# Editing an antibody Fv against a Mycoplasma specificity domain protein

The target is a type I restriction modification DNA specificity domain-containing protein from Mycoplasma.

Target sequence, possibly a single domain: MSDIVSIKRGEVSAKNSIKEGRYPFFTASKNSPERINKYSYDTNAILITITGHFLSFLYRGKFEASDHCFVLQVKNKNLFYFLFEQLKIKLQILHKEDSGILKTLRIQRLLNLNFPIPDDTILDKFNNICEDIQLKIENLNKRVESSENVKKHLLNKLFSQKIRVN

Starting Fv, numbered sequentially along each chain: VH: QVQLVQSGAEVVKPGASVKVSCKASGYTFTEYKIHWVRQAPGQGLEWIGSIDQKKGTLNYAQKFQGRATLTVDTSISTAYMELSRLRSDDTAVYYCTRGGPNGLMKFYVWGKGTTVTVSS VL: DIVMTQTPLSLSVTPGQPASISCKSSQSVTLLGLEDFLSWYLQKPGQSPQSLIYKASDRYSGVPDRFSGSGSGTDFTLKISRVEAEDVGVYYCGQDLYTPPTFGSGTKVEIK

In silico complex, binder last:
């Protein structure tokens, strides 16, 4: 894991969220991302909640992260979308294995995850599909930022759709 | 008709090298990757590696990294697999394969195999 | 590496009767639930492997319709509706989504 990603913990308390802030603010809240008027990151990243349900988010651009999130940057850009999908699955396995009432994701458990590497040609086709979907999500977010329910509906629908490779 | 014609059987001593050829016909050689798979006597199938003639990229199974060398000669539509520092457990039939359309299948067309026997 | 487990290791079948072969992968070989990167091969005695099924269920050209594949994710099945003498050999499943591509240990099918 550590040879394919870099991992940093967010440093901003979730209490600093601002209802109509300029930038997304990733927290451990089920309503994440929240909003904020500053950013510490300008990159392609996978955000993982350390507490609660070990949720994962994929984001590109300027954002802030709370001290309850890990910020993952993928060293090999071709693995960005694939690792996000794999992490979603493996994090839920880790969540079920945690017997505590207040579940906490330890960084060493994250670093110990192993991922099989897809064939180059298949990965290229997968990335093209994911890029098209991601661009549509980003364009919709810009145009309908005030419509929280429409955005949530479209994101759930687009990411839950099966993708056929031809 | 797509064909992969492999070189004849080889008997070699431990520590030596072997080079197996695979001549392709019936299609544009550079449009499809060539894969190499082996089968030891009474055993299953084991992937060795692949070569993408168009991009020039190589992939090897970790077990064969540093011992296997895959090359091509596009002027005669021929792929080669060389295996060095041979030992008795390298005795196997070595197959070349061509991938299918769109690169989604790796083992679409099979050569007939080349028997390599490593004997002291 | 993705481990492919075939069962049974051998089958003895009366001509005209059905046969069924199971293949299980140690991890999903399905891309986002749409494509199954699982193939089936037949190696007849003294021959190289030949391709039967790809995408878990699609037959290669020239393969009789008595061969059918099914399954998704980690669990796959090859069925022969009526086994014929020419179906004798070793059947392999294989995945080619992940590098290295890997194969099952094989299922030997014989006529009794």
């Amino acid at each position: 894991m550590s040879d394919i990603v870099s991992i940093k913990r967010g440093e901003v308390s979730a209490k600093n969220s601002i209802k109509e802030g300029r930038y997304p603010f990733f927290t451990a809240s089920k309503n994440s991302p929240e909003r904020i008027n500053k950013y510490s990151y300008d990159t392609n990243a996978i955000l993982i909640t350390i507490t609660g349900h070990f949720l994962s988010f994929l984001y590109r651009g300027k954002f802030e992260a709370s001290d309850h999130c890990f910020v993952l940057q993928v060293k090999n850009k071709n693995l960005f979308y694939f690792l996000f999908e794999q992490l979603k699955i493996k994090l839920q396995i880790l969540h079920k294995e945690d017997s505590g009432i207040l579940k906490t994701l330890r960084i060493q458990r994250l670093l110990n995850l192993n991922f099989p590497i897809p064939d180059d040609t298949i990965l290229d086709k997968f990335n093209n599909i994911c890029e098209d979907i991601q661009l549509k999500i980003e364009n919709l977010n810009k145009r309908v930022e005030s419509s929280e329910n429409v955005k949530k509906h479209l994101l759930n629908k687009l990411f839950s759709q099966k993708i056929r490779v031809n | 008709q797509v064909q992969l014609v492999q070189s004849g059987a080889e008997v070699v001593k431990p520590g030596a090298s072997v080079k197996v050829s695979c001549k392709a016909s019936g299609y544009t050689f550079t449009e499809y990757k060539i894969h190499w798979v082996r089968q030891a006597p009474g055993q299953g199938l084991e992937w060795i590696g692949s070569i993408d003639q168009k991009k020039g990229t190589l992939n090897y199974a970790q077990k064969f990294q540093g011992r296997a060398t895959l090359t091509v000669d596009t002027s005669i539509s021929t792929a080669y697999m060389e295996l060095s520092r041979l030992r008795s457990d390298d005795t196997a039939v070595y197959y070349c394969t061509r991938g299918g359309p769109n690169g989604l299948m790796k083992f679409y067309v099979w050569g007939k195999g080349t028997t390599v026997t490593v004997s002291s | 590496d993705i481990v492919m487990t075939q069962t049974p290791l051998s089958l003895s079948v009366t001509p005209g009767q059905p046969a069924s072969i199971s293949c299980k992968s140690s991890q999903s070989v399905t891309l986002l639930g749409l494509e199954d990167f699982l193939s089936w091969y037949l190696q007849k005695p003294g021959q190289s492997p030949q391709s039967l099924i790809y995408k878990a269920s699609d037959r290669y050209s020239g393969v009789p319709d008595r061969f059918s594949g099914s399954g998704s994710g980690t669990d796959f099945t090859l069925k022969i509706s009526r086994v014929e003498a020419e179906d004798v050999g070793v059947y392999y499943c294989g995945q080619d989504l992940y590098t290295p591509p890997t194969f099952g240990s094989g299922t030997k099918v014989e006529i009794k």

All structures and binding effects here are computed predictions, and experiments might show something different.

## The light-chain loops

The first mutant, L:Y98→W, is predicted to bind far worse than the starting design. (H: and L: mark the binder's heavy and light chains, and target residues have no prefix.) The CDR-L3 tyrosine rests against F82, P116, I117 and P118, a nonpolar patch well suited to an aromatic ring. With tryptophan, the model finds no reliable placement for the binder. The larger ring may not fit the patch, and the starting design remains the current lead.

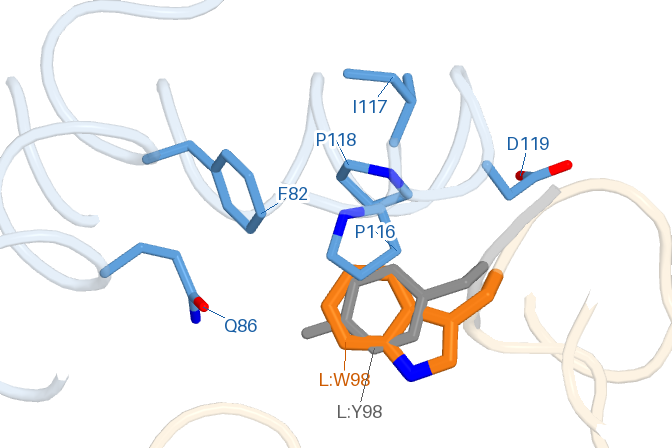
L:Y98→W beside F82, Q86 and P116 to D119, with the old side chain in gray, the new one in orange and target residues in blue. The close-ups each come from a single predicted structure, whose polar contacts are dashed; some don't hold up in repeat predictions, and the text doesn't count them.

The CDR-L1 mutant L:E35→Y + L:F37→I is also predicted to bind far worse. In the current lead, L:E35 forms a salt bridge with R164 and touches V165, while L:F37 lies against I122. The edits remove a complementary charge and replace a flat ring with a branched side chain. The resulting complex is too uncertain to interpret, and either edit could be responsible.

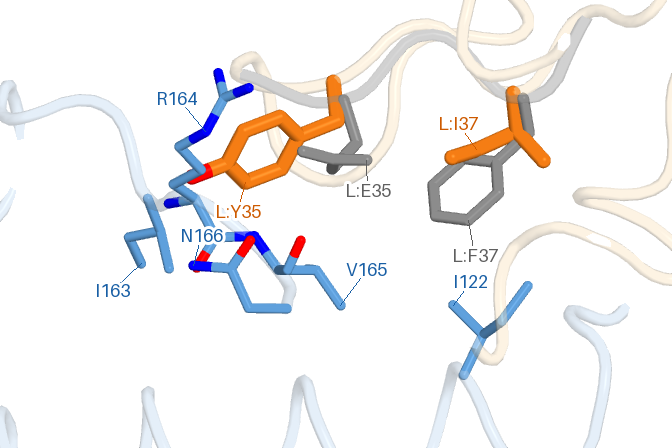
L:E35→Y + L:F37→I, overlaid on the earlier design's pose, with I122 and I163 to N166.

## The heavy-chain loops and the stretch from D119 to K125

With H:G103→T + H:K106→R in CDR-H3, predicted binding is far worse. H:G103 only grazes T121, whereas H:K106 lies along D119 and forms a salt bridge with it. The mutant has no dependable pose. Arginine keeps the charge but changes its shape and reach, and threonine restricts a backbone that glycine leaves flexible, so either could disturb the loop.

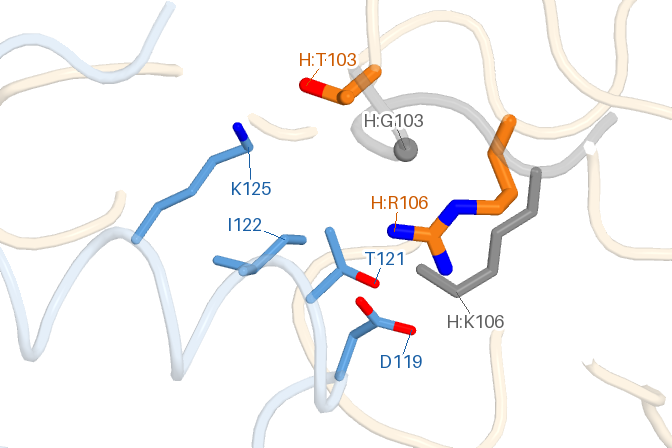
H:G103→T + H:K106→R, overlaid on the earlier design's pose, with D119, T121, I122 and K125.

The mutant H:G103→L + L:G33→R is predicted to bind about as well as the current lead. Leucine reaches T121, I122 and K125, and elsewhere H:N59 gains a hydrogen bond to D120. In CDR-L1, neither L:G33 nor its replacement makes a lasting target contact. There is evidently room for a side chain in place of H:G103, but the added contacts bring no net benefit in this pairing, and neither edit is kept.

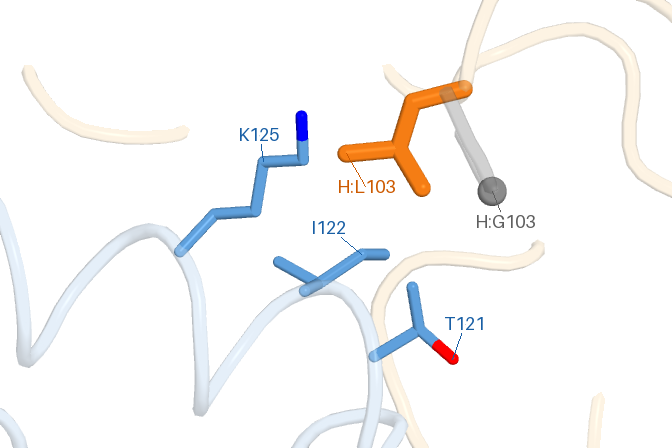
H:G103→L with T121, I122 and K125, the old binder overlaid on the new pose.

H:K55→Y, in CDR-H2, is predicted to bind worse. The lysine forms a salt bridge with D124, which a neutral tyrosine cannot reproduce. Loss of that attraction is a plausible cause, although the mutant cannot be placed reliably enough to show what the ring does. The lysine stays.

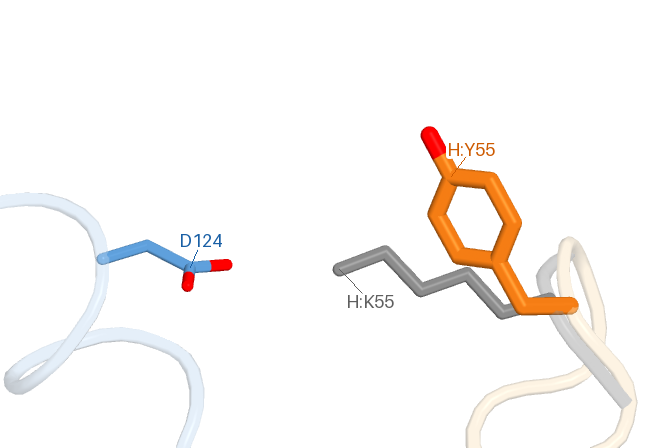
H:K55→Y beside target D124.

For H:N102→E in CDR-H3, the prediction is better binding. The asparagine only brushes K125 and N166, while the glutamate residue makes a backbone hydrogen bond to K125. It also brings a negative charge near that lysine, so both the bond and electrostatic attraction are possible explanations. This mutant becomes the current lead.

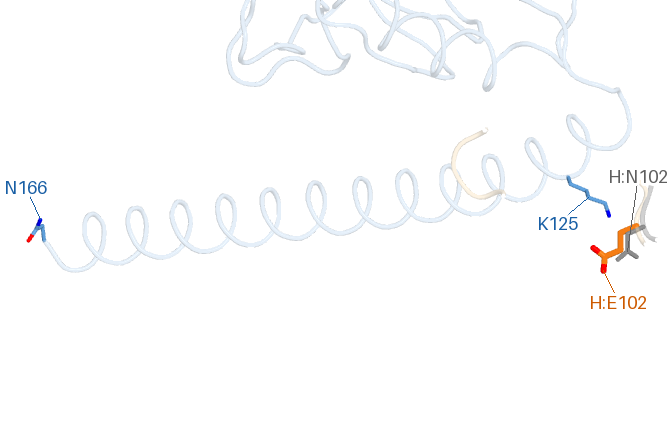
H:N102→E beside K125 and N166.

Against that new lead, H:T57→A + H:E102→S is predicted to bind far worse. In CDR-H2, alanine gives up the threonine's faint contact with D120. In CDR-H3, serine loses both the charge and the backbone hydrogen bond, and merely skims K125. The glutamate's removal seems the likelier cause, but the paired edits leave that unproven. Both are discarded.

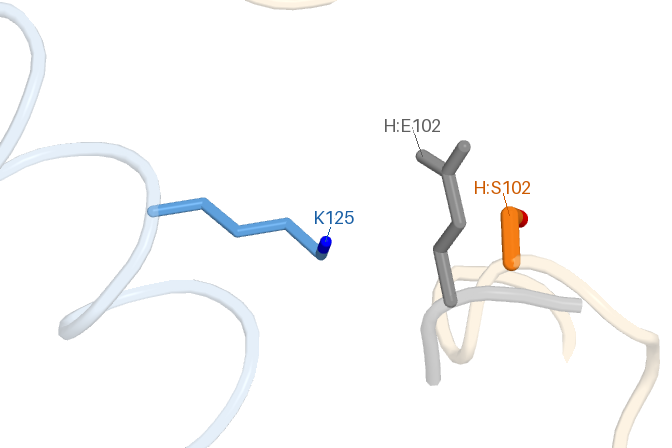
H:E102→S beside target K125.

## Where the heavy and light chains meet the target

The mutant L:L31→P + L:T99→L is predicted to bind worse. In the current lead, L:L31 of CDR-L1 nestles against F82 and F126, and proline keeps neither contact. The new CDR-L3 leucine preserves the main-chain hydrogen bond with I117 and adds contact with D119. Across the interface, H:K55 loses its salt bridge with D124, and H:E102 and H:L104 lose their contacts with K125. Proline may both remove a hydrophobic anchor and reshape its loop, though its effect is not isolated. Neither edit is kept.

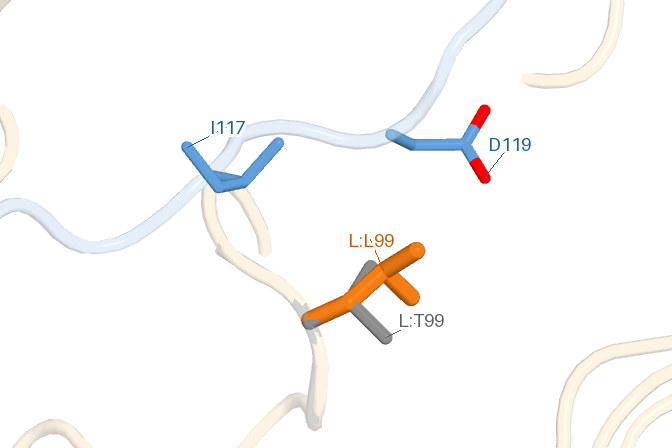
L:T99→L with I117 and D119, the old binder overlaid on the new pose.

Predicted binding is far worse for H:K33→H in CDR-H1. In the current lead, this lysine forms salt bridges with D119 and D120 and a hydrogen bond to T121. Histidine, shorter and mostly uncharged, holds no stable contact. The binder shifts, bringing L:L97 against P118 but breaking the links from H:K55 to D124 and H:E102 to K125, along with the packing of H:K106 against D119. The lysine, which stays, probably helps position the binder on this acidic stretch.

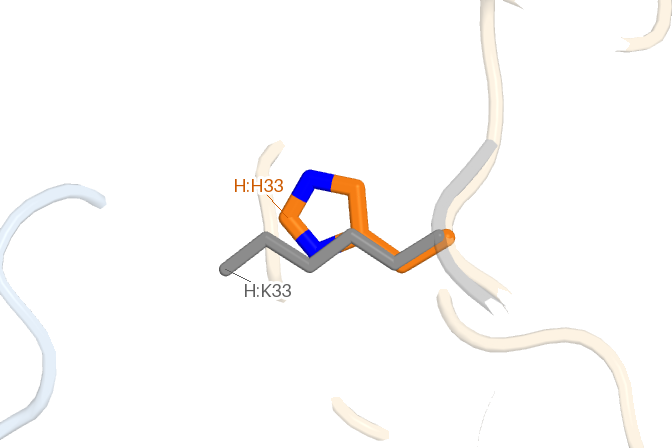
H:K33→H, the old binder overlaid on the new pose, with no target residue near enough to be drawn.

H:G103→A + L:D96→S gives a mutant predicted to bind worse. Glycine lightly touches D119, T121 and I122, while alanine makes no persistent contact. In CDR-L3, serine stays at the fringe of D119 and I122, much as aspartate does. The clearer losses lie elsewhere: H:E102 and H:L104 let go of K125, and L:L34 leaves I129. This suggests an indirect effect on loop position from one or both edits, and the current lead stands.

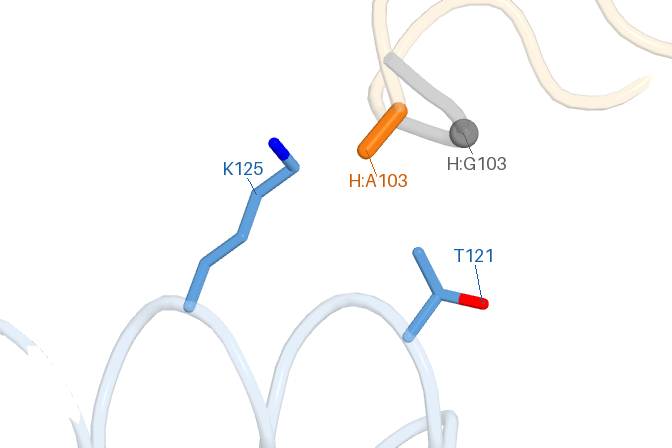
H:G103→A beside T121 and K125.

The single edit H:E102→L is predicted to make binding far worse. Leucine retains the backbone hydrogen bond to K125, although L:L34 loses contact with I129. The bond alone therefore seems insufficient to explain glutamate's advantage. Asparagine, serine and leucine are all neutral and all appear in poorer designs, which points to the negative charge as the useful feature. H:E102 is retained.

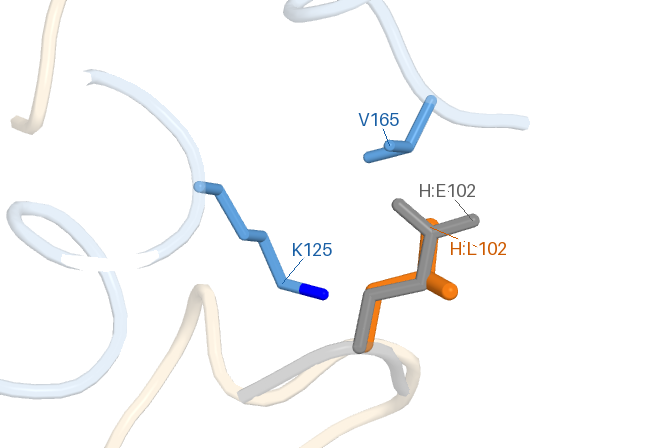
H:E102→L with K125 and V165, the old binder overlaid on the new pose.

## The helical face from I122 to I133

L:F37→A + L:T99→V leaves predicted binding essentially unchanged. Alanine gives up the ring's contact with I122, while valine keeps the main-chain hydrogen bond with I117 and also touches D119. Elsewhere, H:L104 gains contact with I122, H:K33 loses its bonds to D119 and T121, and H:E102 loses its bond to K125. The gains may offset the losses, so the ring of L:F37 appears dispensable in this combination. The edits are not carried forward.

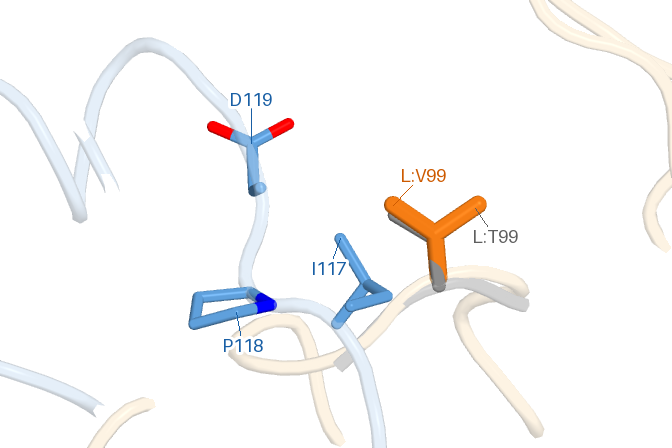
L:T99→V beside I117, P118 and D119.

The CDR-L1 mutant L:L32→F + L:F37→Y is predicted to bind better. L:L32 lies against the charged E85, whereas phenylalanine meets I133, a more natural partner for a nonpolar side chain. L:Y37 preserves the ring contact with I122, and L:L34 gains contact with K125. The improvement comes even though H:K33 loses its bonds to D119 and T121 and H:K55 loses its salt bridge with D124. Better nonpolar packing may outweigh those losses, but neither edit can be credited alone. Both join H:E102 in the current lead.

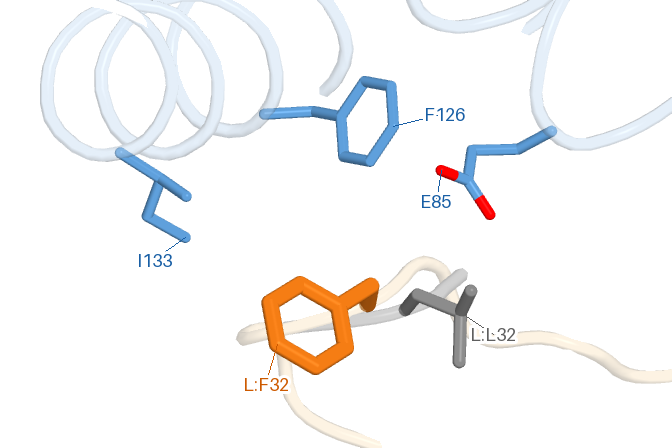
L:L32→F beside E85, F126 and I133.

With H:L104→W in CDR-H3, the Fv is again predicted to bind better. Leucine leans on K125, while tryptophan settles against I122, which L:Y37 and L:L97 also touch. Its broad ring plausibly covers this hydrophobic spot more fully. L:K55 of CDR-L2 now sits near the like-charged K125, but any repulsion is apparently too small to cancel the gain. The mutant takes over as the current lead.

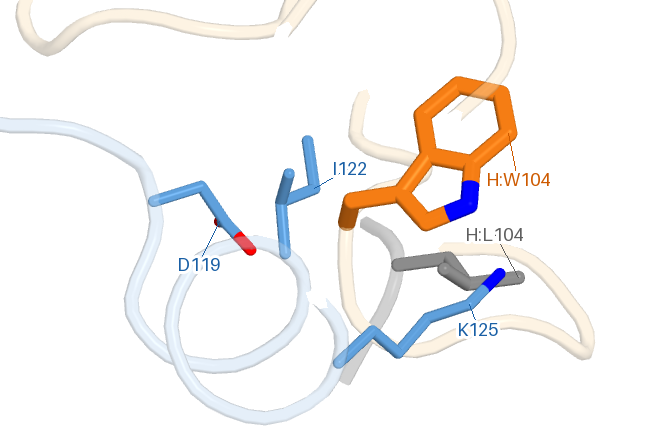
H:L104→W beside D119, I122 and K125.

L:L34→F, in CDR-L1, is predicted to bind worse. Leucine fits among K125, F126 and I129. Phenylalanine keeps K125 and I129 but loses F126, while nearby L:F32 picks up contact with E85. A branched aliphatic side chain seems to match this part of the helix better than a rigid ring, and the leucine stays.

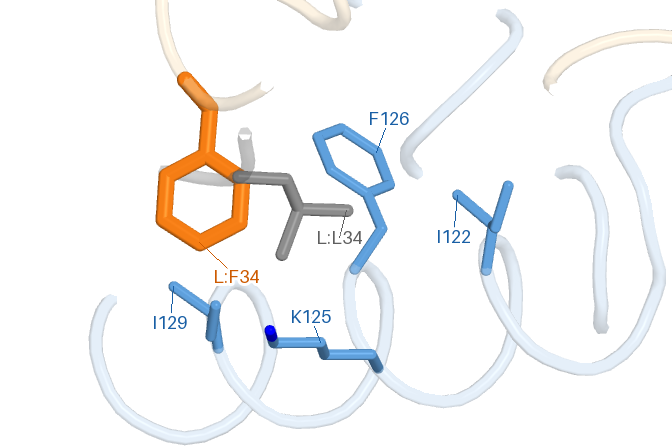
L:L34→F beside I122, K125, F126 and I129.

## The interface as a whole

The best design overall carries H:N102→E + H:L104→W + L:L32→F + L:F37→Y. It is predicted to bind far better than the starting Fv, and its interface is modelled with moderate confidence.

Final Fv: VH: QVQLVQSGAEVVKPGASVKVSCKASGYTFTEYKIHWVRQAPGQGLEWIGSIDQKKGTLNYAQKFQGRATLTVDTSISTAYMELSRLRSDDTAVYYCTRGGPEGWMKFYVWGKGTTVTVSS VL: DIVMTQTPLSLSVTPGQPASISCKSSQSVTLFGLEDYLSWYLQKPGQSPQSLIYKASDRYSGVPDRFSGSGSGTDFTLKISRVEAEDVGVYYCGQDLYTPPTFGSGTKVEIK

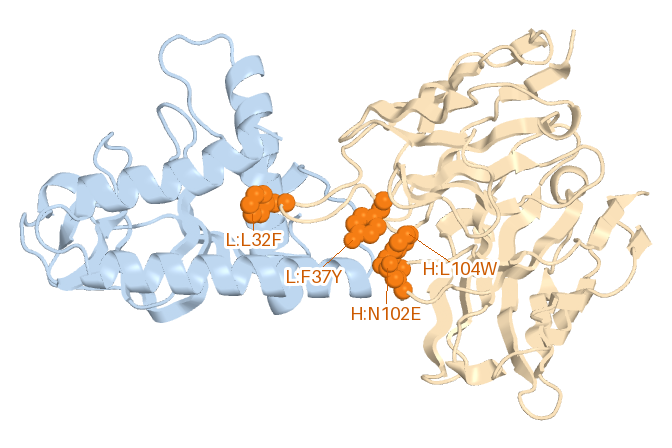
The whole final complex, with the target in pale blue, the binder in pale orange and side chains that differ from the start as orange spheres.

The predictions favor a binder that follows the target's P116 to D119 loop and covers the adjoining helix. Along the loop, L:Y98 supplies a ring against F82 and P116 to P118, L:I2 and L:Q27 touch P116, and L:L97 and L:T99 make main-chain hydrogen bonds. On the helix, the favored arrangement puts the aromatic H:W104 and L:Y37 around I122, with the leucines L:L31 and L:L34 against F126. L:F32 is supported only as a pair with L:Y37, and its I133 contact does not persist in the final model.

The preferred charges complement the target: an acidic H:E102 near K125 and a basic H:K106 against D119. The lysines H:K33 and H:K55 also outperform the replacements tried, although their salt bridges are absent from the final interface.

The predictions argue against neutralizing H:E102 or H:K33 and, less certainly, against proline in place of L:L31. They also discourage adding bulk where a side chain already fits, since a larger one helps at H:L104 but hurts at L:Y98 and L:L34.